Scientist: What is the target?

Colleague: An MPN domain-containing protein from Bombilactobacillus mellifer, possibly just one domain of it. The site is mostly helical, with exposed hydrophobic side chains flanked by arginines.

Scientist: Here is the target sequence: MKLRELIAREGAQQLTTEQLFTVIIGSGTTTASAAMIAHLLGQISHDFAQITELNPKQLQQITGIGPANLARILAVIELSQRLSATPAHWKQPTVTLPNLGTYLVREYGDLLQEQLVGVFLDVHQCVLAEKCLFRGTYNHTTVDCREVIRLALQMPCAQIIIAHNHPSNNLIPSKADREFTQNLQTCCRLFQLELLDHLILGQRSFVSLKEKGLM

And the starting design, a 91-residue minibinder: MSEDEARREFRRMPADALLPADGKLSEEERARLRRALYARLGEEVLRALTDEEYNLYLDLIADVTVGREPATPPEIRERIVEKVEAAAARR

The two are predicted to dock like this:
């Protein structure tokens, strides 16, 4: 099934970032397919984590990027930055677990792929940022605490909540979920950050590892 | 270095530059990690540690962030971390 057909049937939220760029690039060139160009883009941007930091010279080094593809890639990056500027989806100054959990279930609970999301809070439990930490086939036992810490250090962050959806709608935390949570909690402690909770998101409900005594 | 200057530096820094993937700290990486800790925790908190304890703290961070069991014995790790936490609570 072509990615454009998948988007029409299931929505764009089901695609990985690499697949989204494949669609945006559209057609490749004689030297590289759109999928190949998107793959290479992920490689030079550390799996897209640093996509906004790439300049045009770095992008032009990718086989298959000419003026048209360069313009599309730069326009998408710029548009994503403008659309991310001050969305007021968190209007409350303080987060509560029921409110955050309900919101996250609505945003992520129906997704067909696992996503790991970080919610970064100040000392007053006001949301500073909501960031996707991983999406797709990435095994959460290998999610790197380094990126979480780097993001937290870019803001006056005191507390973090992580959440991920189980597409199966099985809300039982796995051994891997618990081990990752424990490791991240230890990492946070070393930087005087508090990992407040890890939420497992289903289609209509969530489980808190904190409330279950599993963290 | 001011907190604002440290934040600007970290915004430009890739994750690998702060904490290497293999958890082994070169002298340059140790220096960068010290600057990150000063920016996050402040000089007063870090002064609660001796030079030896501070080096163990850096080693502990490197081990933990790559998922490795720290070389420092558990009792010593906990004591060092508790000293940092106690100093931070006094701010």
């Amino acid at each position: 099934m072509k990615l454009r057909e998948l988007i029409a049937r299931e929505g764009a939220q089901q695609l990985t970032t690499e697949q989204l760029f494949t669609v945006i690039i559209g057609s490749g060139t004689t030297t590289a397919s759109a999928a190949m160009i998107a793959h290479l883009l992920g490689q030079i941007s550390h799996d897209f984590a640093q996509i906004t930091e790439l300049n045009p010279k770095q992008l032009q080094q990718i086989t298959g990027i000419g003026p048209a593809n360069l313009a599309r890639i730069l326009a998408v990056i710029e548009l994503s930055q403008r659309l991310s500027a001050t969305p007021a989806h968190w209007k409350q100054p303080t987060v509560t677990l029921p409110n955050l959990g309900t919101y996250l279930v609505r945003e992520y609970g129906d997704l067909l792929q696992e996503q790991l999301v970080g919610v970064f809070l100040d000392v007053h439990q006001c949301v500073l940022a909501e960031k996707c930490l991983f999406r797709g086939t990435y095994n959460h036992t290998t999610v790197d605490c380094r990126e979480v810490i780097r993001l937290a250090l870019q803001m006056p962050c005191a507390q973090i909540i992580i959440a991920h959806n189980h597409p199966s709608n099985n809300l039982i935390p796995s051994k891997a979920d618990r081990e990752f949570t424990q490791n991240l909690q230890t990492c946070c402690r070393l930087f005087q950050l508090e990992l407040l909770d890890h939420l497992i998101l289903g289609q209509r409900s969530f489980v808190s590892l904190k409330e279950k005594g599993l963290m | 270095m001011s907190e604002d200057e440290a934040r600007r530096e970290f915004r430009r820094m890739p994750a690998d530059a702060l904490l290497p993937a293999d958890g082994k700290l070169s002298e340059e990486e140790r220096a960068r990690l010290r600057r990150a800790l000063y920016a996050r925790l402040g000089e007063e908190v870090l002064r609660a540690l001796t030079d030896e304890e501070y080096n163990l703290y850096l080693d502990l961070i490197a081990d933990v962030t790559v998922g490795r069991e720290p070389a420092t014995p558990p009792e010593i790790r906990e004591r060092i971390v508790e000293k940092v936490e106690a100093a931070a609570a006094r701010r």

How should I read the results?

Colleague: All structures and binding outcomes are computed from modelled interfaces, not measured. Mutations are always in the binder, and residues numbered above 100 are the target's. Each mutant is compared with the working design, the best so far.

Scientist: Glu85 forms a salt bridge with Arg189. What does Glu85 to Phe do?

Colleague: The model makes it much less likely to bind. The ring rests against Arg189 and Gln192, but the bridge goes, as do Glu78's bridge and Val81's contact with Arg189. Nonpolar contact probably cannot replace the charge pairing.

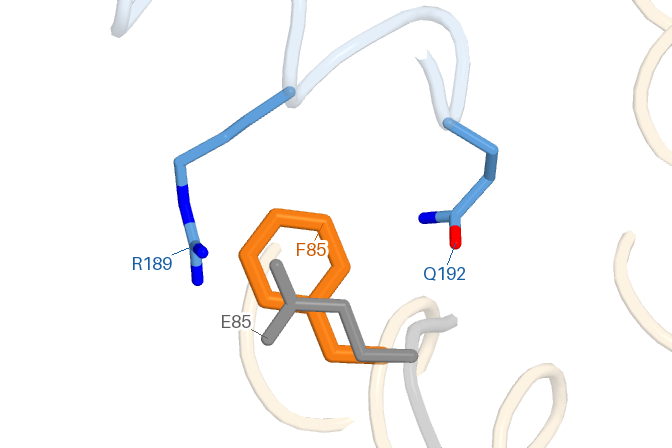
Glu85 to Phe near Arg189 and Gln192, with the old side chain gray, the new one orange and target residues blue. In every panel, a dashed line is a polar contact in that particular model; the description keeps to bonds found in a majority of the models.

Scientist: Leu33 lies against Phe191. How about Leu33 to Phe?

Colleague: Predicted binding is far less likely. Phe33 still meets Phe191, but Arg7 loses Pro156 and Phe10 loses its backbone hydrogen bond to Gln154. The ring may shift the binder.

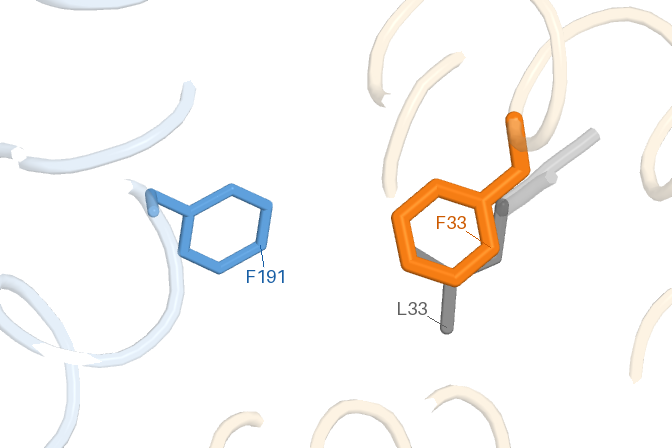
Leu33 to Phe beside Phe191.

Scientist: Leu37 also touches Phe191. And Leu37 to Asp?

Colleague: Much less likely to bind, by the model, which finds no reliable placement. Burying a carboxylate against a nonpolar ring is probably costly.

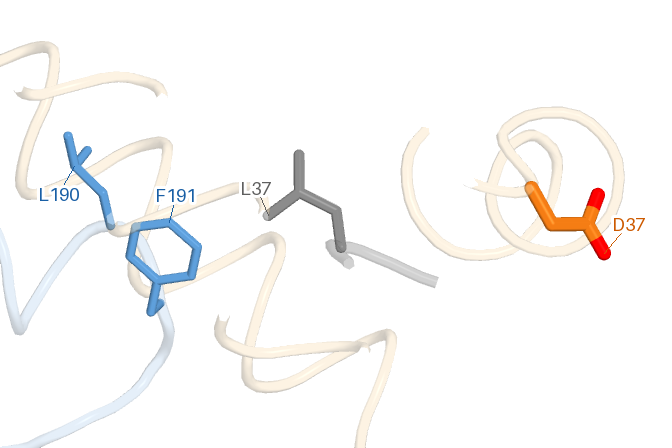
Leu37 to Asp, overlaid on the earlier pose, near Leu190 and Phe191.

Scientist: Ile61 contacts Leu190 and Phe191, while Val64 contacts Thr186, Cys187 and Leu190. What about Ile61 to Thr with Val64 to Tyr?

Colleague: The model rates that less likely to bind. Tyr64 adds a backbone hydrogen bond to Asn183, but Thr61 and Leu60 both lose Leu190. Thinner hydrophobic cover may be the cost, though either mutation could be responsible.

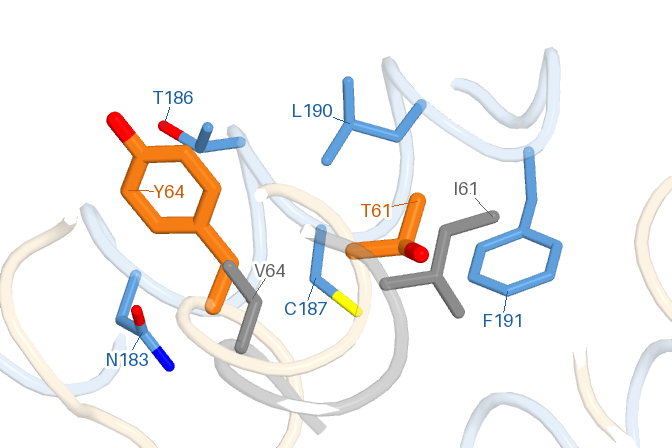
Ile61 to Thr and Val64 to Tyr by Asn183, Thr186, Cys187, Leu190 and Phe191.

Scientist: Back at the Phe191 contact, what about Leu33 to Tyr?

Colleague: Binding is less likely in the model, though the drop is smaller than with Phe. Tyr33 keeps Phe191, but Leu19 loses its backbone hydrogen bond to Arg146. Both rings seem to disturb contacts elsewhere.

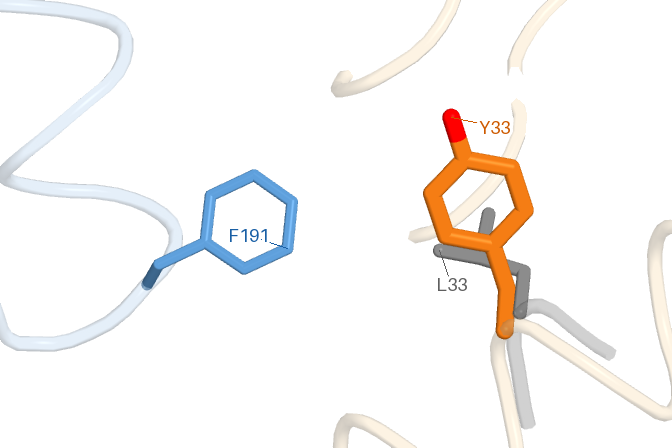
Leu33 to Tyr beside Phe191.

Scientist: Pro14 grazes Arg150, and Glu85 pairs with Arg189. What of Pro14 to Val with Glu85 to Lys?

Colleague: Far less likely to bind, the model says, and its position is uncertain. Lysine probably repels Arg189, though losing proline may also loosen the loop.

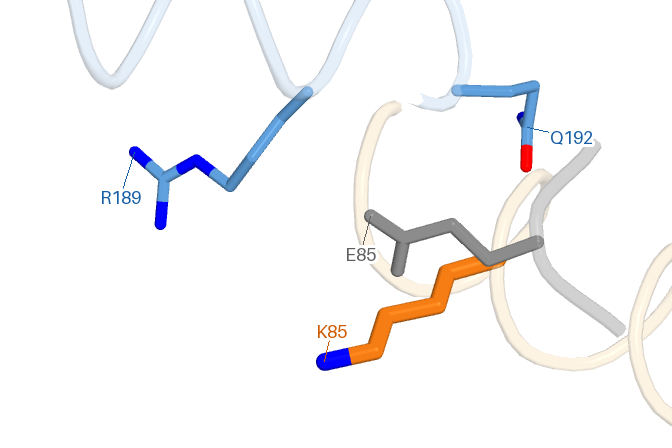
Glu85 to Lys near Arg189 and Gln192.

Scientist: Leu60 touches Leu190, and Val81 touches Arg189. How does Leu60 to Ile with Val81 to Trp fare?

Colleague: It is predicted to be less likely to bind. Ile60 keeps its contact and Trp81 also reaches Leu190, but Glu78's bridge to Arg189 disappears. The indole may crowd that pair.

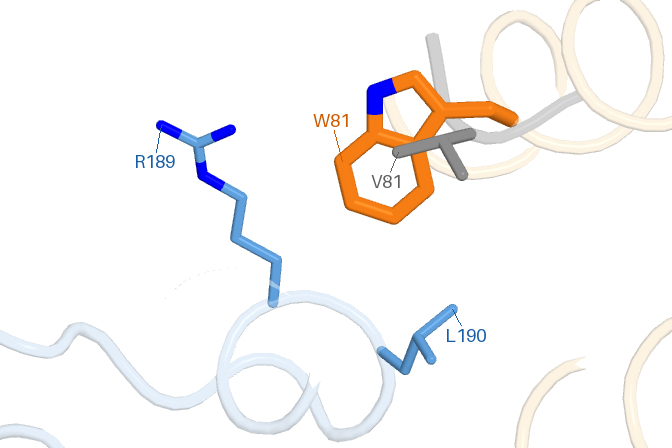
Val81 to Trp beside Arg189 and Leu190.

Scientist: Pro20 brushes Arg146. Arg40 hydrogen-bonds to the backbone of Cys157, Phe191 and Gln192. What about Pro20 to Glu with Arg40 to Tyr?

Colleague: The modelled chance of binding falls sharply, with no dependable pose. Tyrosine probably cannot replace arginine's spread of hydrogen-bond donors, although Glu20 may contribute.

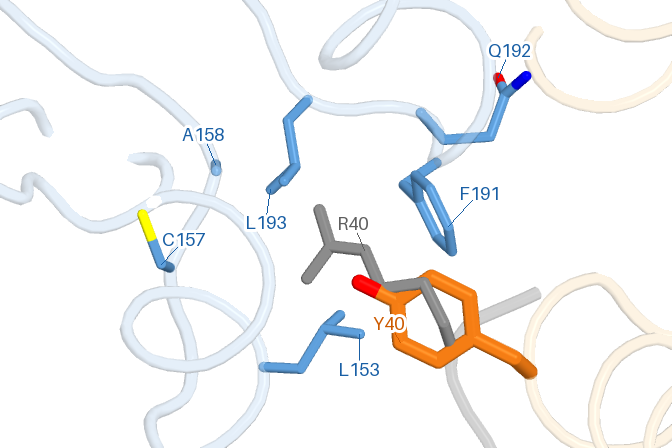
Arg40 to Tyr among Leu153, Cys157, Phe191, Gln192 and Leu193.

Scientist: Ala36 just reaches Leu153, and Leu41 touches Gln192. And Ala36 to Val with Leu41 to Met?

Colleague: By the model, that is more likely to bind, and it becomes the working design. Met41 contacts Phe191 as well as Gln192, Val36 grazes Leu153 and Phe191, and Phe10 gains Leu153. Together they may fill the space around Phe191 better.

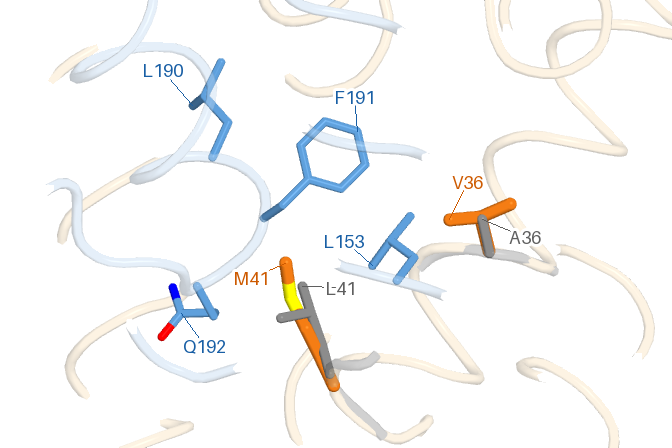
Ala36 to Val and Leu41 to Met around Leu153, Phe191 and Gln192.

Scientist: Leu19 lies against Arg146 with a backbone hydrogen bond, and Leu37 meets Phe191. What about Leu19 to Phe with Leu37 to Lys?

Colleague: The model cannot place it with confidence and finds binding much less likely. As with Asp37, a charge beside Phe191 is a plausible cause, but Phe19 is not tested alone.

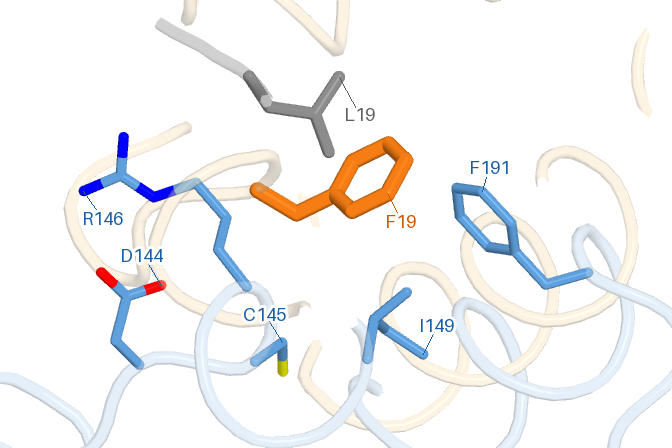
Leu19 to Phe, overlaid on the earlier pose, near Arg146, Ile149 and Phe191.

Scientist: Leu18 only skims Leu153. What does Leu18 to Glu do?

Colleague: It makes binding far less likely in the prediction. Glu18 has no lasting target contact, and Leu19 loses hold of Arg146. Leu18 may help keep this loop in shape.

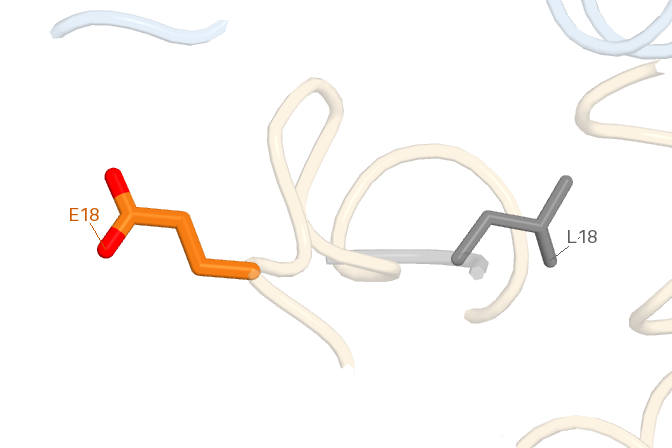
Leu18 to Glu, with no target residue close enough to draw.

Scientist: Pro14 and Pro20 lightly touch Arg150 and Arg146, respectively. How about Pro14 to Trp with Pro20 to Ile?

Colleague: Less likely to bind, according to the model. Trp14 spreads over Ile149, Arg150, Leu153 and Phe191, yet Arg7 loses Met155 and Pro156, and Leu19 loses its hydrogen bond. Reshaping the loop may cost more than the ring adds.

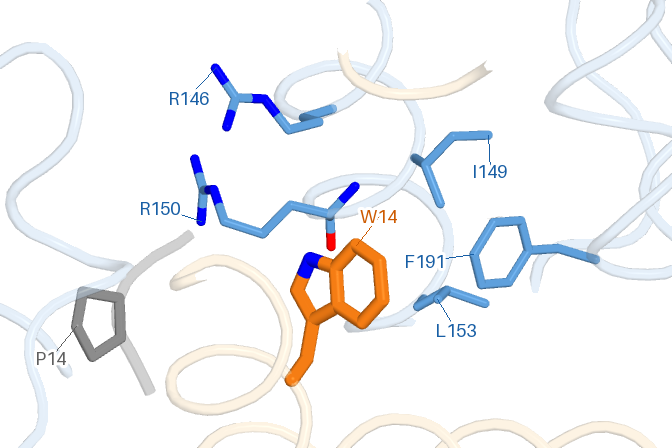
Pro14 to Trp by Ile149, Arg150, Leu153 and Phe191.

Scientist: Ile61 sits against Leu190 and Phe191. And Ile61 to Lys?

Colleague: The model finds it much less likely to bind, with no settled pose. This hydrophobic patch probably offers the charge no partner.

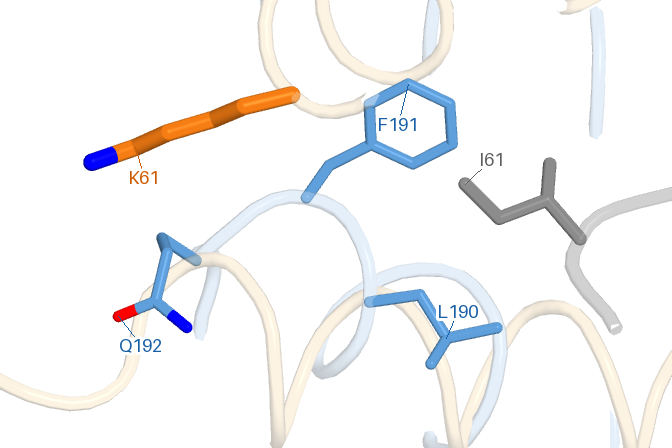
Ile61 to Lys, overlaid on the earlier pose, near Leu190, Phe191 and Gln192.

Scientist: In the working design, Thr65 grazes Arg146 and Cys187. What about Thr65 to Ser?

Colleague: Binding becomes more likely, by the model, so Ser65 joins the working design. It settles against Arg146, and Asp16 regains a salt bridge to that arginine. Dropping the methyl may give Arg146 room.

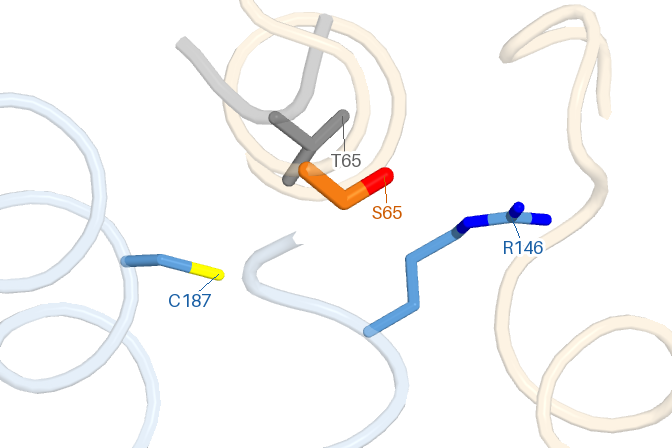
Thr65 to Ser near Arg146 and Cys187.

Scientist: Ile61 covers Leu190 and Phe191, and Gly67 brushes Asn183. What of Ile61 to Phe with Gly67 to Leu?

Colleague: The prediction is that it is far less likely to bind, and no convincing pose emerges. The ring may be too large, or the loop may need glycine's flexibility.

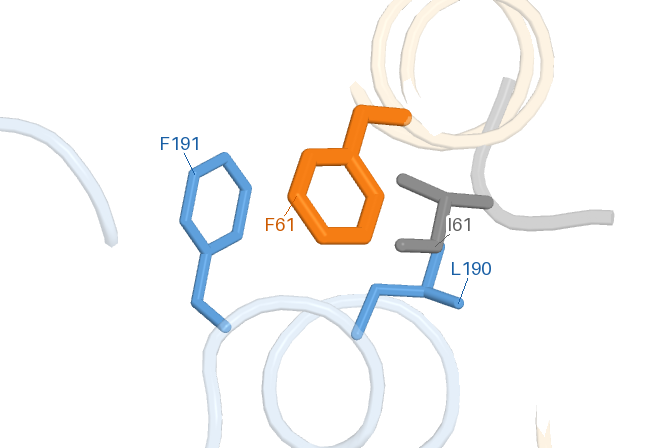
Ile61 to Phe beside Leu190 and Phe191.

Scientist: Tyr54 has no consistent target contact, and Leu60 touches Leu190. How about Tyr54 to Phe with Leu60 to Tyr?

Colleague: The model judges it more likely to bind, and both enter the working design. Tyr60 spans Thr186 and Leu190, while Phe54 still makes no regular contact. The wider coverage may help, though neither mutation is isolated.

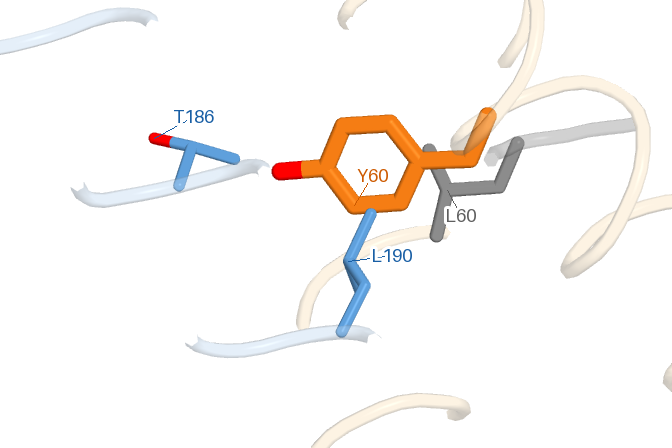
Leu60 to Tyr against Thr186 and Leu190.

Scientist: Leu33 meets Phe191, and Glu85 bridges to Arg189. What about Leu33 to Phe with Glu85 to Arg?

Colleague: Much less likely to bind, in the model. Phe33 keeps Phe191, but Arg85 has no stable contact and Asp16's bridge is lost. Repulsion from Arg189 may compound the earlier trouble with Phe33.

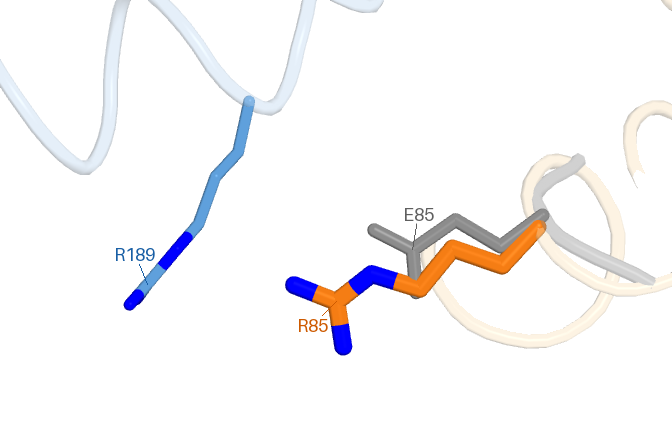
Glu85 to Arg near Arg189.

Scientist: Ile61 touches Leu190 and Phe191, and Val64 now touches Asn183, Thr186 and Cys187. And Ile61 to Ala with Val64 to Phe?

Colleague: Its predicted chance of binding is lower. Ala61 keeps its partners and Phe64 adds Leu190, but the backbone hydrogen bonds from position 64 to Asn183 and from Arg40 to Phe191 go, as does Met41's contact with Phe191. Moving bulk along the helix may tilt the interface.

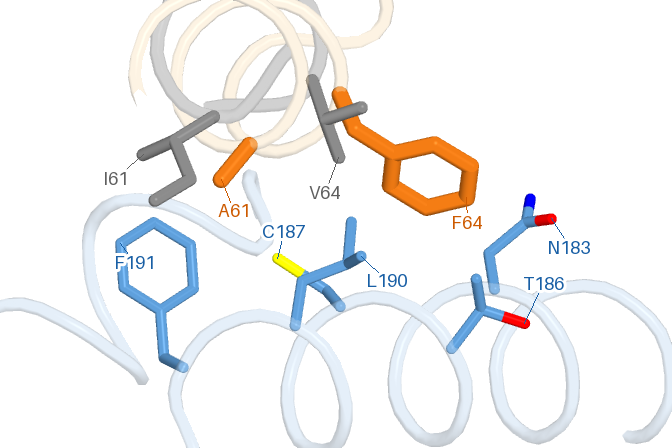
Ile61 to Ala and Val64 to Phe by Asn183, Thr186, Cys187, Leu190 and Phe191.

Scientist: Which design is best overall?

Colleague: The one with Ala36 to Val, Leu41 to Met, Tyr54 to Phe, Leu60 to Tyr and Thr65 to Ser. By the model, it is far more likely to bind than the start, and its interface is confidently placed.

Its sequence is: MSEDEARREFRRMPADALLPADGKLSEEERARLRRVLYARMGEEVLRALTDEEFNLYLDYIADVSVGREPATPPEIRERIVEKVEAAAARR

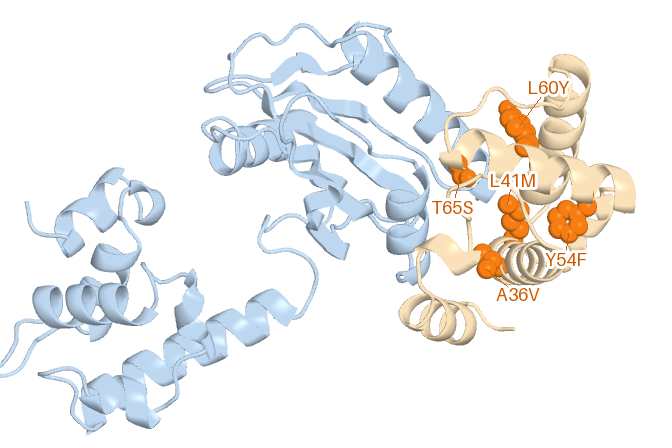
The final complex, with the target pale blue, the binder pale orange and the changed side chains as orange spheres.

Scientist: So what does this target want from a binder?

Colleague: The predictions favor medium-sized nonpolar side chains around the target's Leu190 and Phe191, here Leu33, Leu37, Met41 and Ile61, bordered by Tyr57, Tyr60 and Val64. They favor Arg40 for hydrogen bonds to the target backbone, and acidic Glu78 and Glu85 facing Arg189. Around Arg146 they favor Asp16, a small Ser65 and an intact Leu18 and Leu19 loop.

They argue against charges at 18, 37 or 61, rings at 33, and losing the acid at 85. Extra bulk at 14, 64 or 81 also looks unpromising, though it appears only in paired mutations, where new contacts come at the expense of existing hydrogen bonds, salt bridges or packing.